# Changing a minibinder against a wasp elongation factor domain

Our target is an elongation factor EFG domain-containing protein from Vespula, possibly just one domain of it.

Here is the target: MKLLMRKGESIILEPIMNIEIVTMNEYSSSVLADLSQRRCEIQNVDTRGGNKVITAFVPLSNLLGYSTSLRSITSGNSTFTVEFSHYKAMESIFEEETIKRITGF

And here is our 74-residue starting minibinder: QNRELDLLATAYRVLEEIVADREEEEARLKKKAAKGDKEAARKAKKTKANIKGHKALMKELAERYREVERELNQ

Predicted complex (target, then binder):
């Protein structure tokens, strides 16, 4: 599809957050597993001494209860920060492939 | 019908949780700063700015929520 055309369908914008987590190396796999359940997009995983520094984009609405979950997963051996990044459309329409699926062509 | 309202309410709730967490951290950092910890003082200032940003986003979400409500009631 050359043009993303629509009529009558509203686009819902959701806040996407940039999250940074610092945790001990031994917990990084568990932290990454939890983030993947939250529809995150991992941006970077750095190692700094005995710590991992994980950055990701994650929908704000998927961070419900995150502080508690992170503390549990890491036995309190973590910190995290959250900043607003951007809005993202929840119901994006791809070009002609999306239209073909909807119309059956 | 209420998908955007549900999204906005959930996002607002998450920000309340984040703000509560960050306010606890700010308080802890201020105690350390009062004892002369200059790094804690810098971190407290940064944490305060982060909280302000979250509260501004909460206002935006609340405004959008009411806008959507109004559209549904027309």
């Amino acid at each position: 599809m050359k043009l993303l055309m629509r009529k009558g369908e509203s686009i819902i914008l959701e806040p996407i957050m940039n999250i940074e987590i610092v945790t001990m190396n031994e917990y990084s796999s568990s932290v990454l597993a939890d983030l993947s359940q939250r529809r995150c997009e991992i941006q970077n995983v750095d190692t700094r001494g005995g710590n991992k520094v994980i950055t990701a984009f994650v929908p704000l609405s998927n961070l419900l209860g995150y502080s508690t979950s992170l503390r549990s997963i890491t036995s309190g051996n973590s910190t995290f920060t959250v900043e607003f990044s951007h809005y993202k459309a929840m119901e994006s329409i791809f070009e002609e492939e999306t239209i073909k699926r909807i119309t059956g062509f | 019908q209420n998908r955007e309202l549900d999204l906005l309410a959930t996002a607002y709730r998450v920000l309340e949780e984040i703000v509560a967490d960050r306010e606890e951290e700010e308080a802890r950092l201020k105690k350390k700063a009062a004892k002369g910890d200059k790094e804690a003082a810098r971190k407290a200032k940064k944490t305060k700015a982060n909280i302000k940003g979250h509260k501004a986003l909460m206002k935006e979400l609340a405004e959008r929520y009411r806008e959507v409500e109004r559209e549904l009631n027309q």

The site spans helices, strands and loops. The target offers nonpolar side chains at Leu60, Leu64, Val82 and Phe84, along with polar ones at Ser67 and Arg71. Two binder helices lie against this surface.

The structures here are computed, and every verdict on binding is a prediction drawn from a modeled interface, not a measurement. Each round changes the best binder so far, which we call the incumbent.

## Round 1: Arg3 to Asn, Val14 to Ile

We begin on the binder's first helix. Arg3 grazes target Ile12, while Val14 rests against target Leu60, Ser61, Leu63 and Leu64.

The binder with these changes is predicted to underperform the incumbent badly. It cannot be placed reliably on the target, so we have no new contacts to read. Isoleucine's extra carbon may crowd position 14.

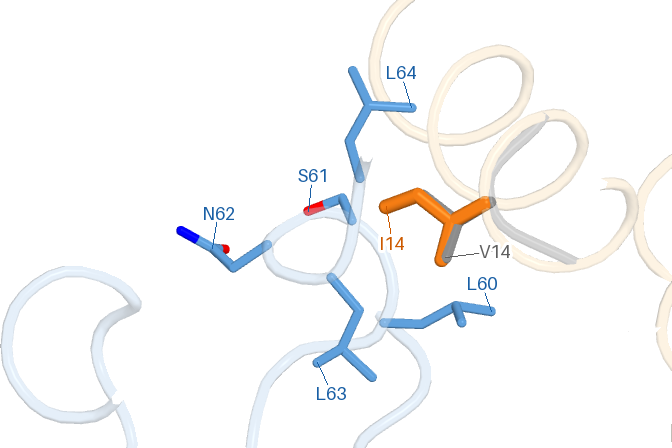
Val14 to Ile is overlaid on the earlier pose near target Leu60 and Leu64, with the old side chain gray, the new orange and target residues blue. Here and below, any dashes link polar atoms that lie close in one sampled model; some don't hold up in repeat predictions, and the text doesn't count them.

## Round 2: Val14 to Ile, Ile18 to Tyr

The same change beside target Leu60 now comes with one at Ile18, which touches target Val82.

Under this pair, predicted binding is far worse, again without a trustworthy pose. Suspicion falls on the shared isoleucine, though tyrosine adds bulk of its own.

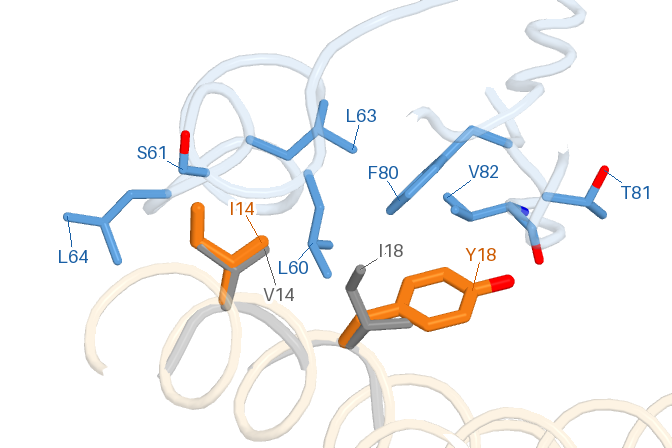
Val14 to Ile and Ile18 to Tyr are overlaid on the earlier pose near target Leu60, Phe80 and Val82.

## Round 3: Ala11 to Ser, Leu57 to Phe

Ala11 sits against target Leu60. On the second helix, Leu57 meets target Met17 and Phe84.

Due to these changes, the modeled interaction is reinforced, and we carry both forward. Ser11 keeps alanine's contact, while Phe57 keeps leucine's and adds target Pro15. The broad ring plausibly covers more nonpolar surface, but we cannot divide the credit.

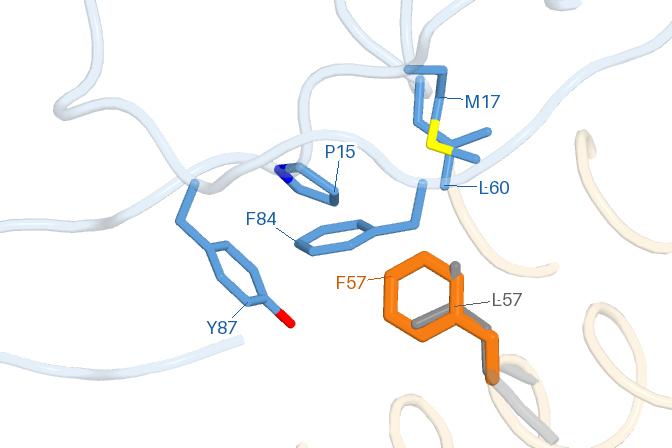
Leu57 to Phe appears near target Pro15, Met17 and Phe84, with the old binder overlaid on the new pose.

## Round 4: Asn2 to Met, Leu8 to Met

Neither of these first-helix residues has a lasting contact with the target.

Carrying both methionines, the binder is expected to bind far less well than the incumbent. Met8 reaches target Met1, as do binder Phe57 and Leu61, while binder Leu7 leaves target Glu14. These contacts do not explain so large a drop.

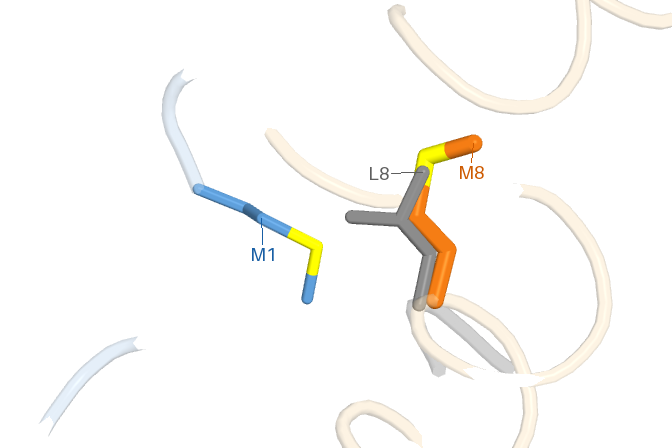
Leu8 to Met is shown with target Met1.

## Round 5: Leu7 to Val, Arg64 to Pro

Leu7 lies against target Glu14. Arg64, on the second helix, has no regular target partner.

The binder with this pair falls far behind the incumbent in predicted binding. Val7 meets target Met90 instead, and Pro64 brushes target Leu3. Proline lacks the backbone hydrogen that helices use for bonding, making it a likely culprit, though the shorter valine may contribute.

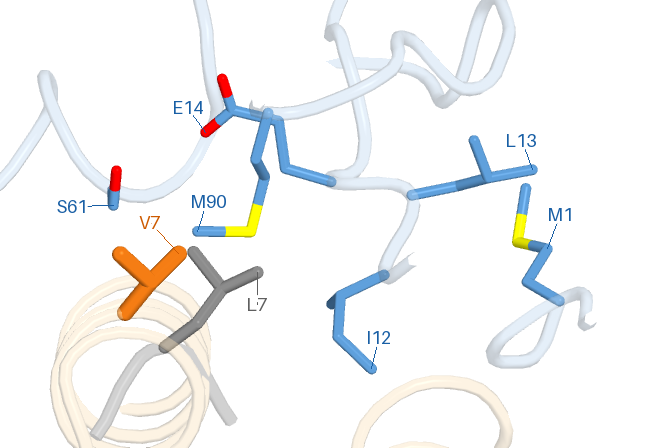
Leu7 to Val is shown near target Glu14 and Met90.

## Round 6: Ser11 to Tyr, Glu39 to Gly

Ser11 touches target Leu60, while Glu39, on the second helix, makes no consistent contact.

Under these changes, predicted binding is essentially unaffected, so the incumbent stays. The binder shifts, and Tyr11 spreads across target Met1, Pro15, Leu60 and Ser61. Binder Glu4 and Leu7 lose their earlier partners, so gains and losses may cancel.

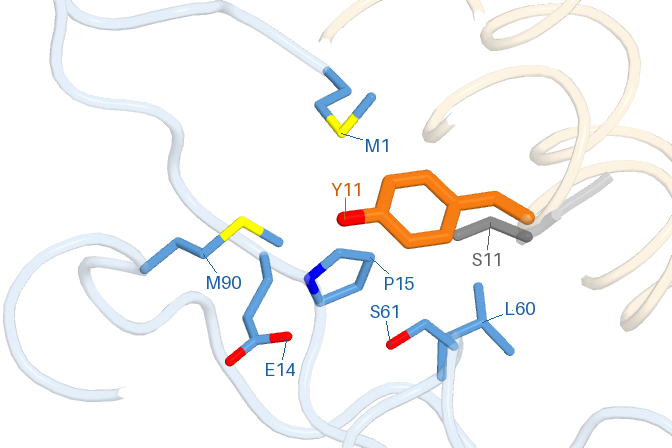
Ser11 to Tyr is shown among target Met1, Pro15, Leu60 and Ser61.

## Round 7: Glu4 to Asp, Ser11 to Ala

Near the start of the first helix, Glu4 leans on target Ile12. Ser11, beside target Leu60, returns to its original identity.

Due to this pair, the computed interaction is severely undermined. Ala11 still meets target Leu60, but Asp4 has no stable partner, and binder Leu7 leaves target Glu14. Aspartate's shorter reach may matter, although we cannot exclude the loss of serine.

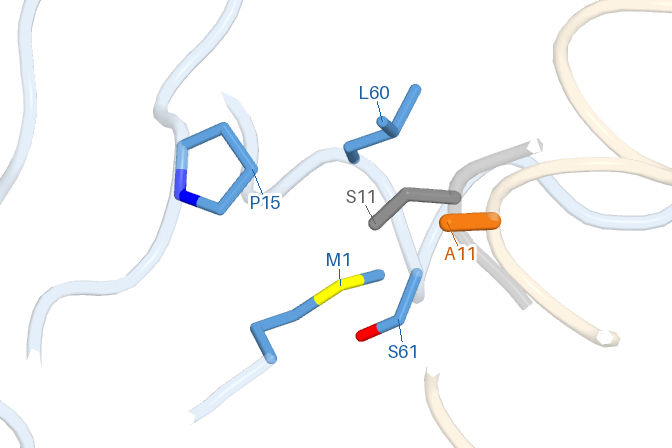
Ser11 to Ala is shown near target Leu60 and Ser61.

## Round 8: Asn2 to Phe, Phe57 to Ile

Asn2 has no lasting contact, whereas Phe57 covers target Pro15, Met17 and Phe84.

Carrying these changes, the binder is greatly impaired in predicted binding relative to the incumbent. Ile57 retains only target Phe84. A side chain that branches next to the backbone probably covers this patch poorly, and a hydrogen bond gained between binder Glu60 and target Tyr87 apparently cannot compensate.

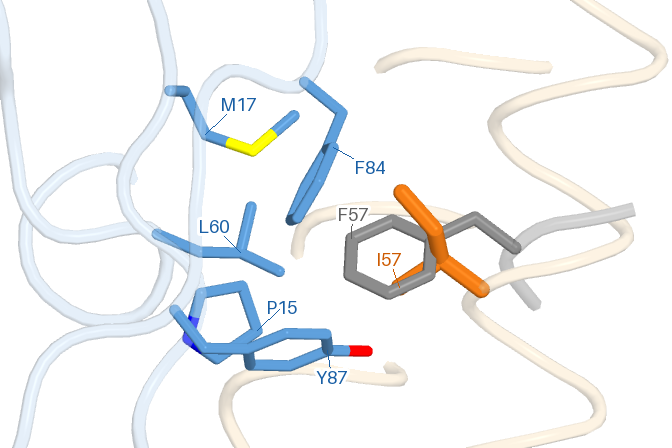
Phe57 to Ile is shown with target Pro15, Met17 and Phe84.

## Round 9: Val14 to Ala, His54 to Asn

Val14 contacts target Leu60, Ser61, Leu63 and Leu64. On the second helix, His54 rests on target Val82 and hydrogen-bonds to its backbone.

The binder with these changes is predicted to outbind the incumbent, and takes its place. Ala14 touches target Leu60 and Leu64, and Asn54 preserves the backbone bond. Binder Ile18 gains target Leu63 and Phe80, and binder Arg22 bonds to target Thr79, though binder Asp21 loses its bond to target Ser67. Perhaps the smaller side chains together let their neighbors settle closer.

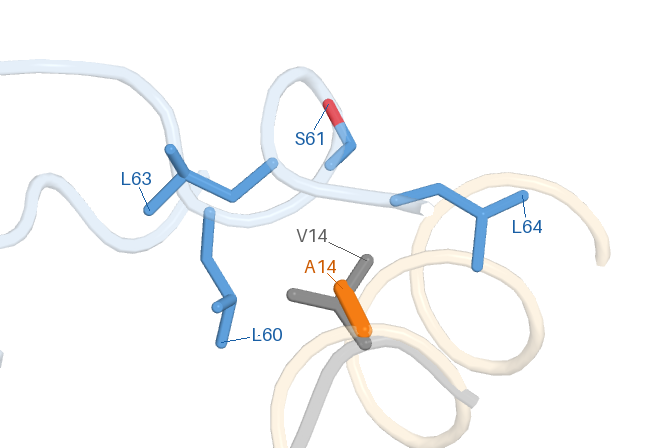
Val14 to Ala is shown beside target Leu60, Ser61, Leu63 and Leu64.

## Round 10: Leu7 to Met, Ser11 to Val

In our new incumbent, Leu7 touches target Glu14 and Met90, and Ser11 touches target Leu60.

Under these changes, modeled binding is about the same, and we keep neither. Met7 holds leucine's partners, while Val11 adds target Pro15 and Ser61. Flexible, nonpolar methionine seems a fair substitute, and extra contact at position 11 again brings no evident benefit.

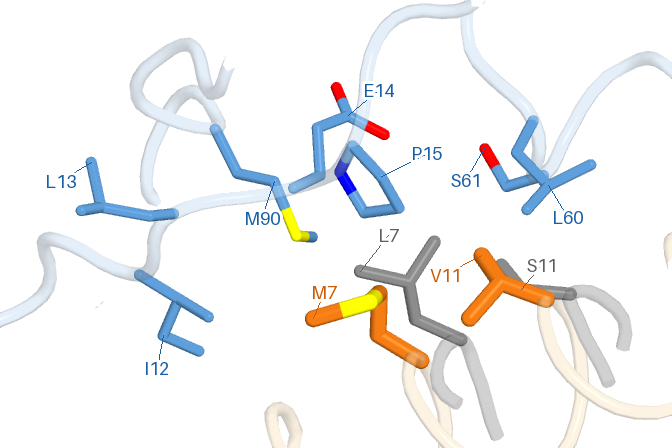
Leu7 to Met and Ser11 to Val are shown with target Glu14, Pro15, Leu60 and Met90.

## Round 11: Leu15 to Tyr, Arg22 to Gln

Along the first helix, Leu15 meets target Leu60, and Arg22 hydrogen-bonds to target Thr79 and the backbone of target Phe80.

Due to these changes, the predicted interaction is sharply weakened. Tyr15 adds target Met17, but Gln22 only skims the strand, losing both bonds. Glutamine may be too short, or tyrosine may fit awkwardly into nonpolar surroundings.

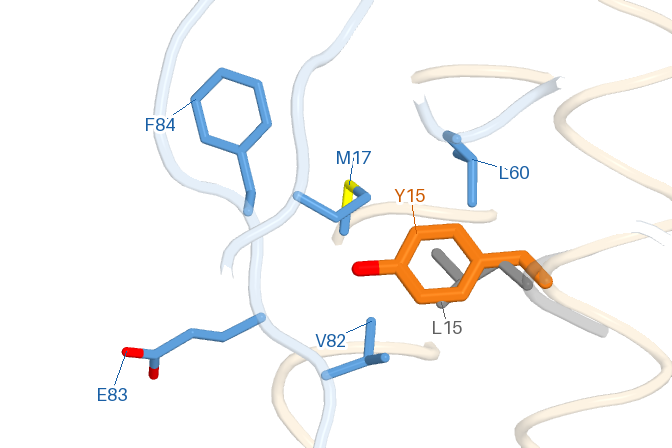
Leu15 to Tyr is shown near target Met17, Leu60 and Val82.

## Round 12: Ala14 to Leu, Phe57 to Val

Ala14 nestles against target Leu60 and Leu64. Phe57 now lies on target Pro15, Phe84 and Tyr87.

Carrying this pair, the binder is expected to bind much more weakly than the incumbent. Leu14 adds target Ser61, but Val57 keeps only target Phe84. The binder moves, and its Glu17 loses a backbone hydrogen bond to target Gly65. We may be crowding one spot while underfilling another.

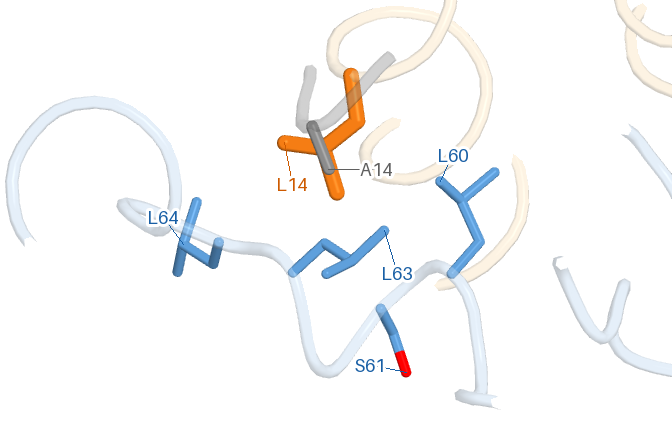
Ala14 to Leu is shown beside target Leu60, Ser61 and Leu64.

## Round 13: Arg3 to Asp, Leu61 to Trp

Arg3 touches target Ile12 and forms a salt bridge with target Glu91. Leu61, on the binder's second helix, just grazes target Pro15 and Leu60.

The binder with these changes is predicted to trail the incumbent by a wide margin. Asp3 loses the bridge. Trp61 presses on target Pro15 and Leu60 and hydrogen-bonds to target Tyr87, while binder Phe57 loses target Pro15 and Tyr87. Charge repulsion and competition between the rings are both plausible.

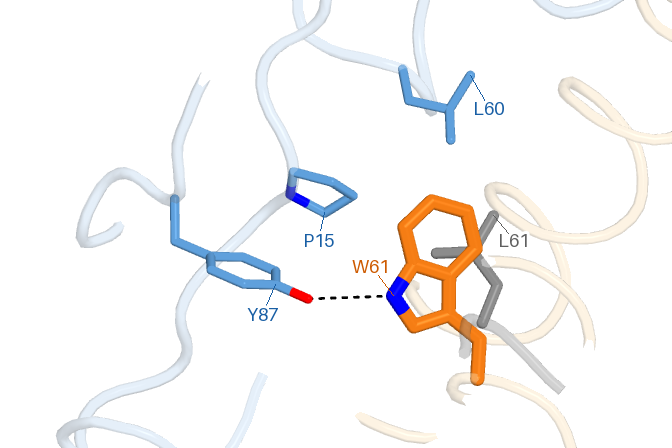
Leu61 to Trp is shown with target Pro15, Leu60 and Tyr87.

## Round 14: Asp21 to His, Leu61 to Phe

Asp21, on the first helix, touches target Ser67 and pairs with the positive charge of target Arg71. Leu61 lightly brushes target Pro15 and Leu60.

Under these changes, computed binding is worse. His21 trades the salt bridge for hydrogen bonds to target Ser67 and the backbone of target Phe80. Phe61 contacts target Met1, Pro15 and Leu60. A ring at binder position 61 may again be unhelpful, but the contacts give no clear explanation.

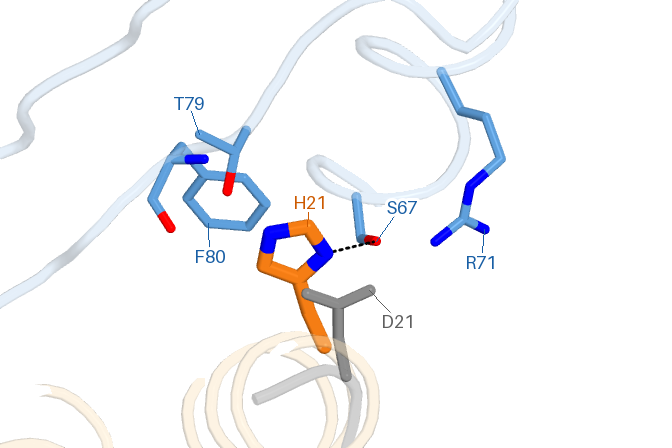
Asp21 to His is shown near target Ser67, Arg71 and Phe80.

## Round 15: Arg3 to Lys, Asp21 to Ser

Both old residues form salt bridges, Arg3 with target Glu91 and Asp21 with target Arg71.

With these changes, predicted binding strength is largely undisturbed, and the incumbent remains. Both bridges disappear, as does binder Arg22's bond to target Thr79. However, Ser21 hydrogen-bonds to target Ser67, and binder Glu24 takes over the pairing with target Arg71, which may compensate.

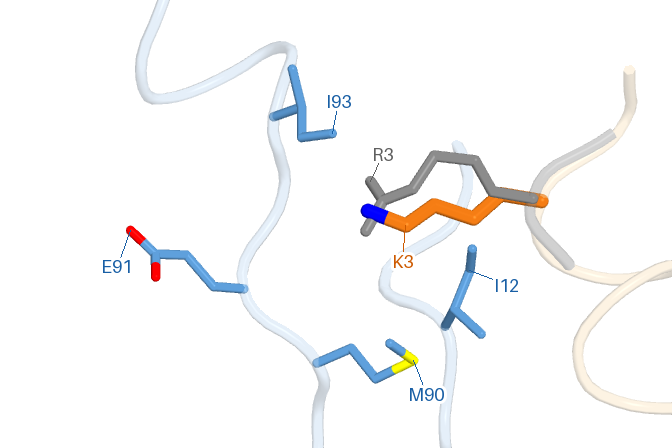
Arg3 to Lys is shown with target Ile12 and Glu91.

## Round 16: Leu7 to Lys, Ala14 to Ile

Leu7 rests on target Glu14 and Met90, and Ala14 on target Leu60 and Leu64.

Carrying these changes, the binder is impaired in modeled binding compared with the incumbent. Lys7 finds no lasting partner. Ile14 adds target Ser61 and Leu63, while binder Thr10 leaves target Ser61. Lost nonpolar contact and renewed crowding could each contribute.

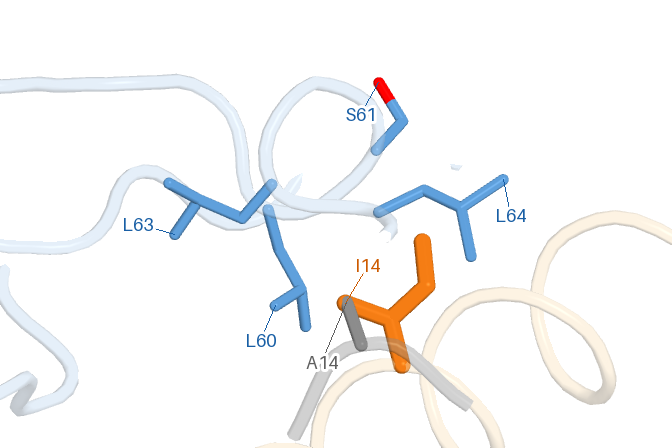
Ala14 to Ile is shown among target Leu60, Ser61, Leu63 and Leu64.

## Round 17: Ser11 to Asn, Phe57 to Leu

Ser11 meets target Leu60, and Phe57 covers target Pro15, Phe84 and Tyr87.

The binder with this pair is predicted to roughly match the incumbent, which we retain. Asn11 adds target Pro15 and a hydrogen bond to the backbone of target Ser61. Leu57 touches target Met17 and Phe84. Either leucine is adequate here, or asparagine offsets the loss of the ring.

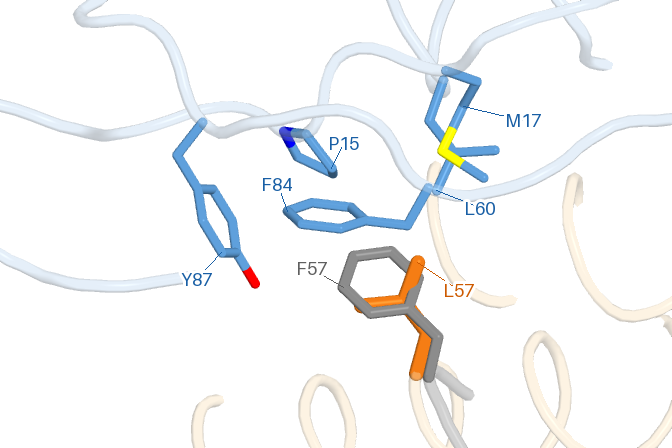
Phe57 to Leu is shown near target Pro15, Met17, Phe84 and Tyr87.

## What this target wants from a binder

Our best design comes from round 9 and combines Ala11 to Ser, Val14 to Ala, His54 to Asn and Leu57 to Phe. It is predicted to bind far better than the start, with a confidently modeled interface.

Here is its sequence: QNRELDLLATSYRALEEIVADREEEEARLKKKAAKGDKEAARKAKKTKANIKGNKAFMKELAERYREVERELNQ

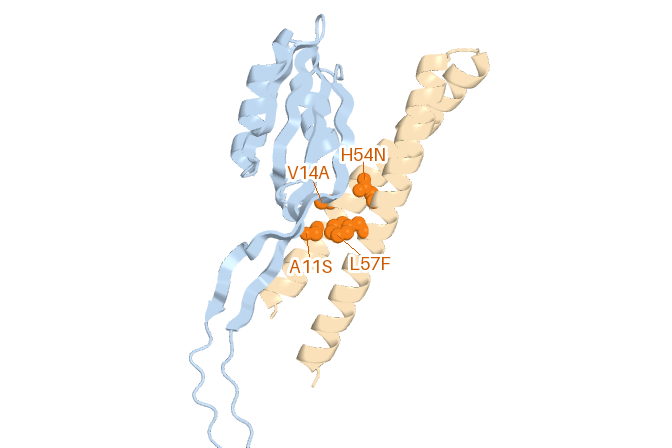
The whole complex shows the target in pale blue and the binder in pale orange, with side chains that differ from the start as orange spheres.

Because the changes come in pairs, our lessons about single positions are inferences. On the binder's first helix, the predictions favor a small residue at position 14, facing target Leu60 and Leu64, with nonpolar Leu15 and Ile18 alongside. They favor leucine or methionine at position 7 and retaining Glu4, while position 11 accepts varied side chains. On the second helix, they favor phenylalanine at position 57 against target Phe84, with leucine a possible alternative.

The favored design also hydrogen-bonds to the target's backbone through binder Glu17, Arg22, Asn50 and Asn54. Its salt bridges from positions 3 and 21 appear replaceable when other polar contacts form.

The predictions argue against isoleucine or leucine at binder position 14, isoleucine or valine at 57, valine or lysine at 7, aromatic rings at 15, 18 or 61, and proline within a helix. Added contacts alone often bring no predicted gain. What seems to count is side chains sized to let both helices sit against the target together.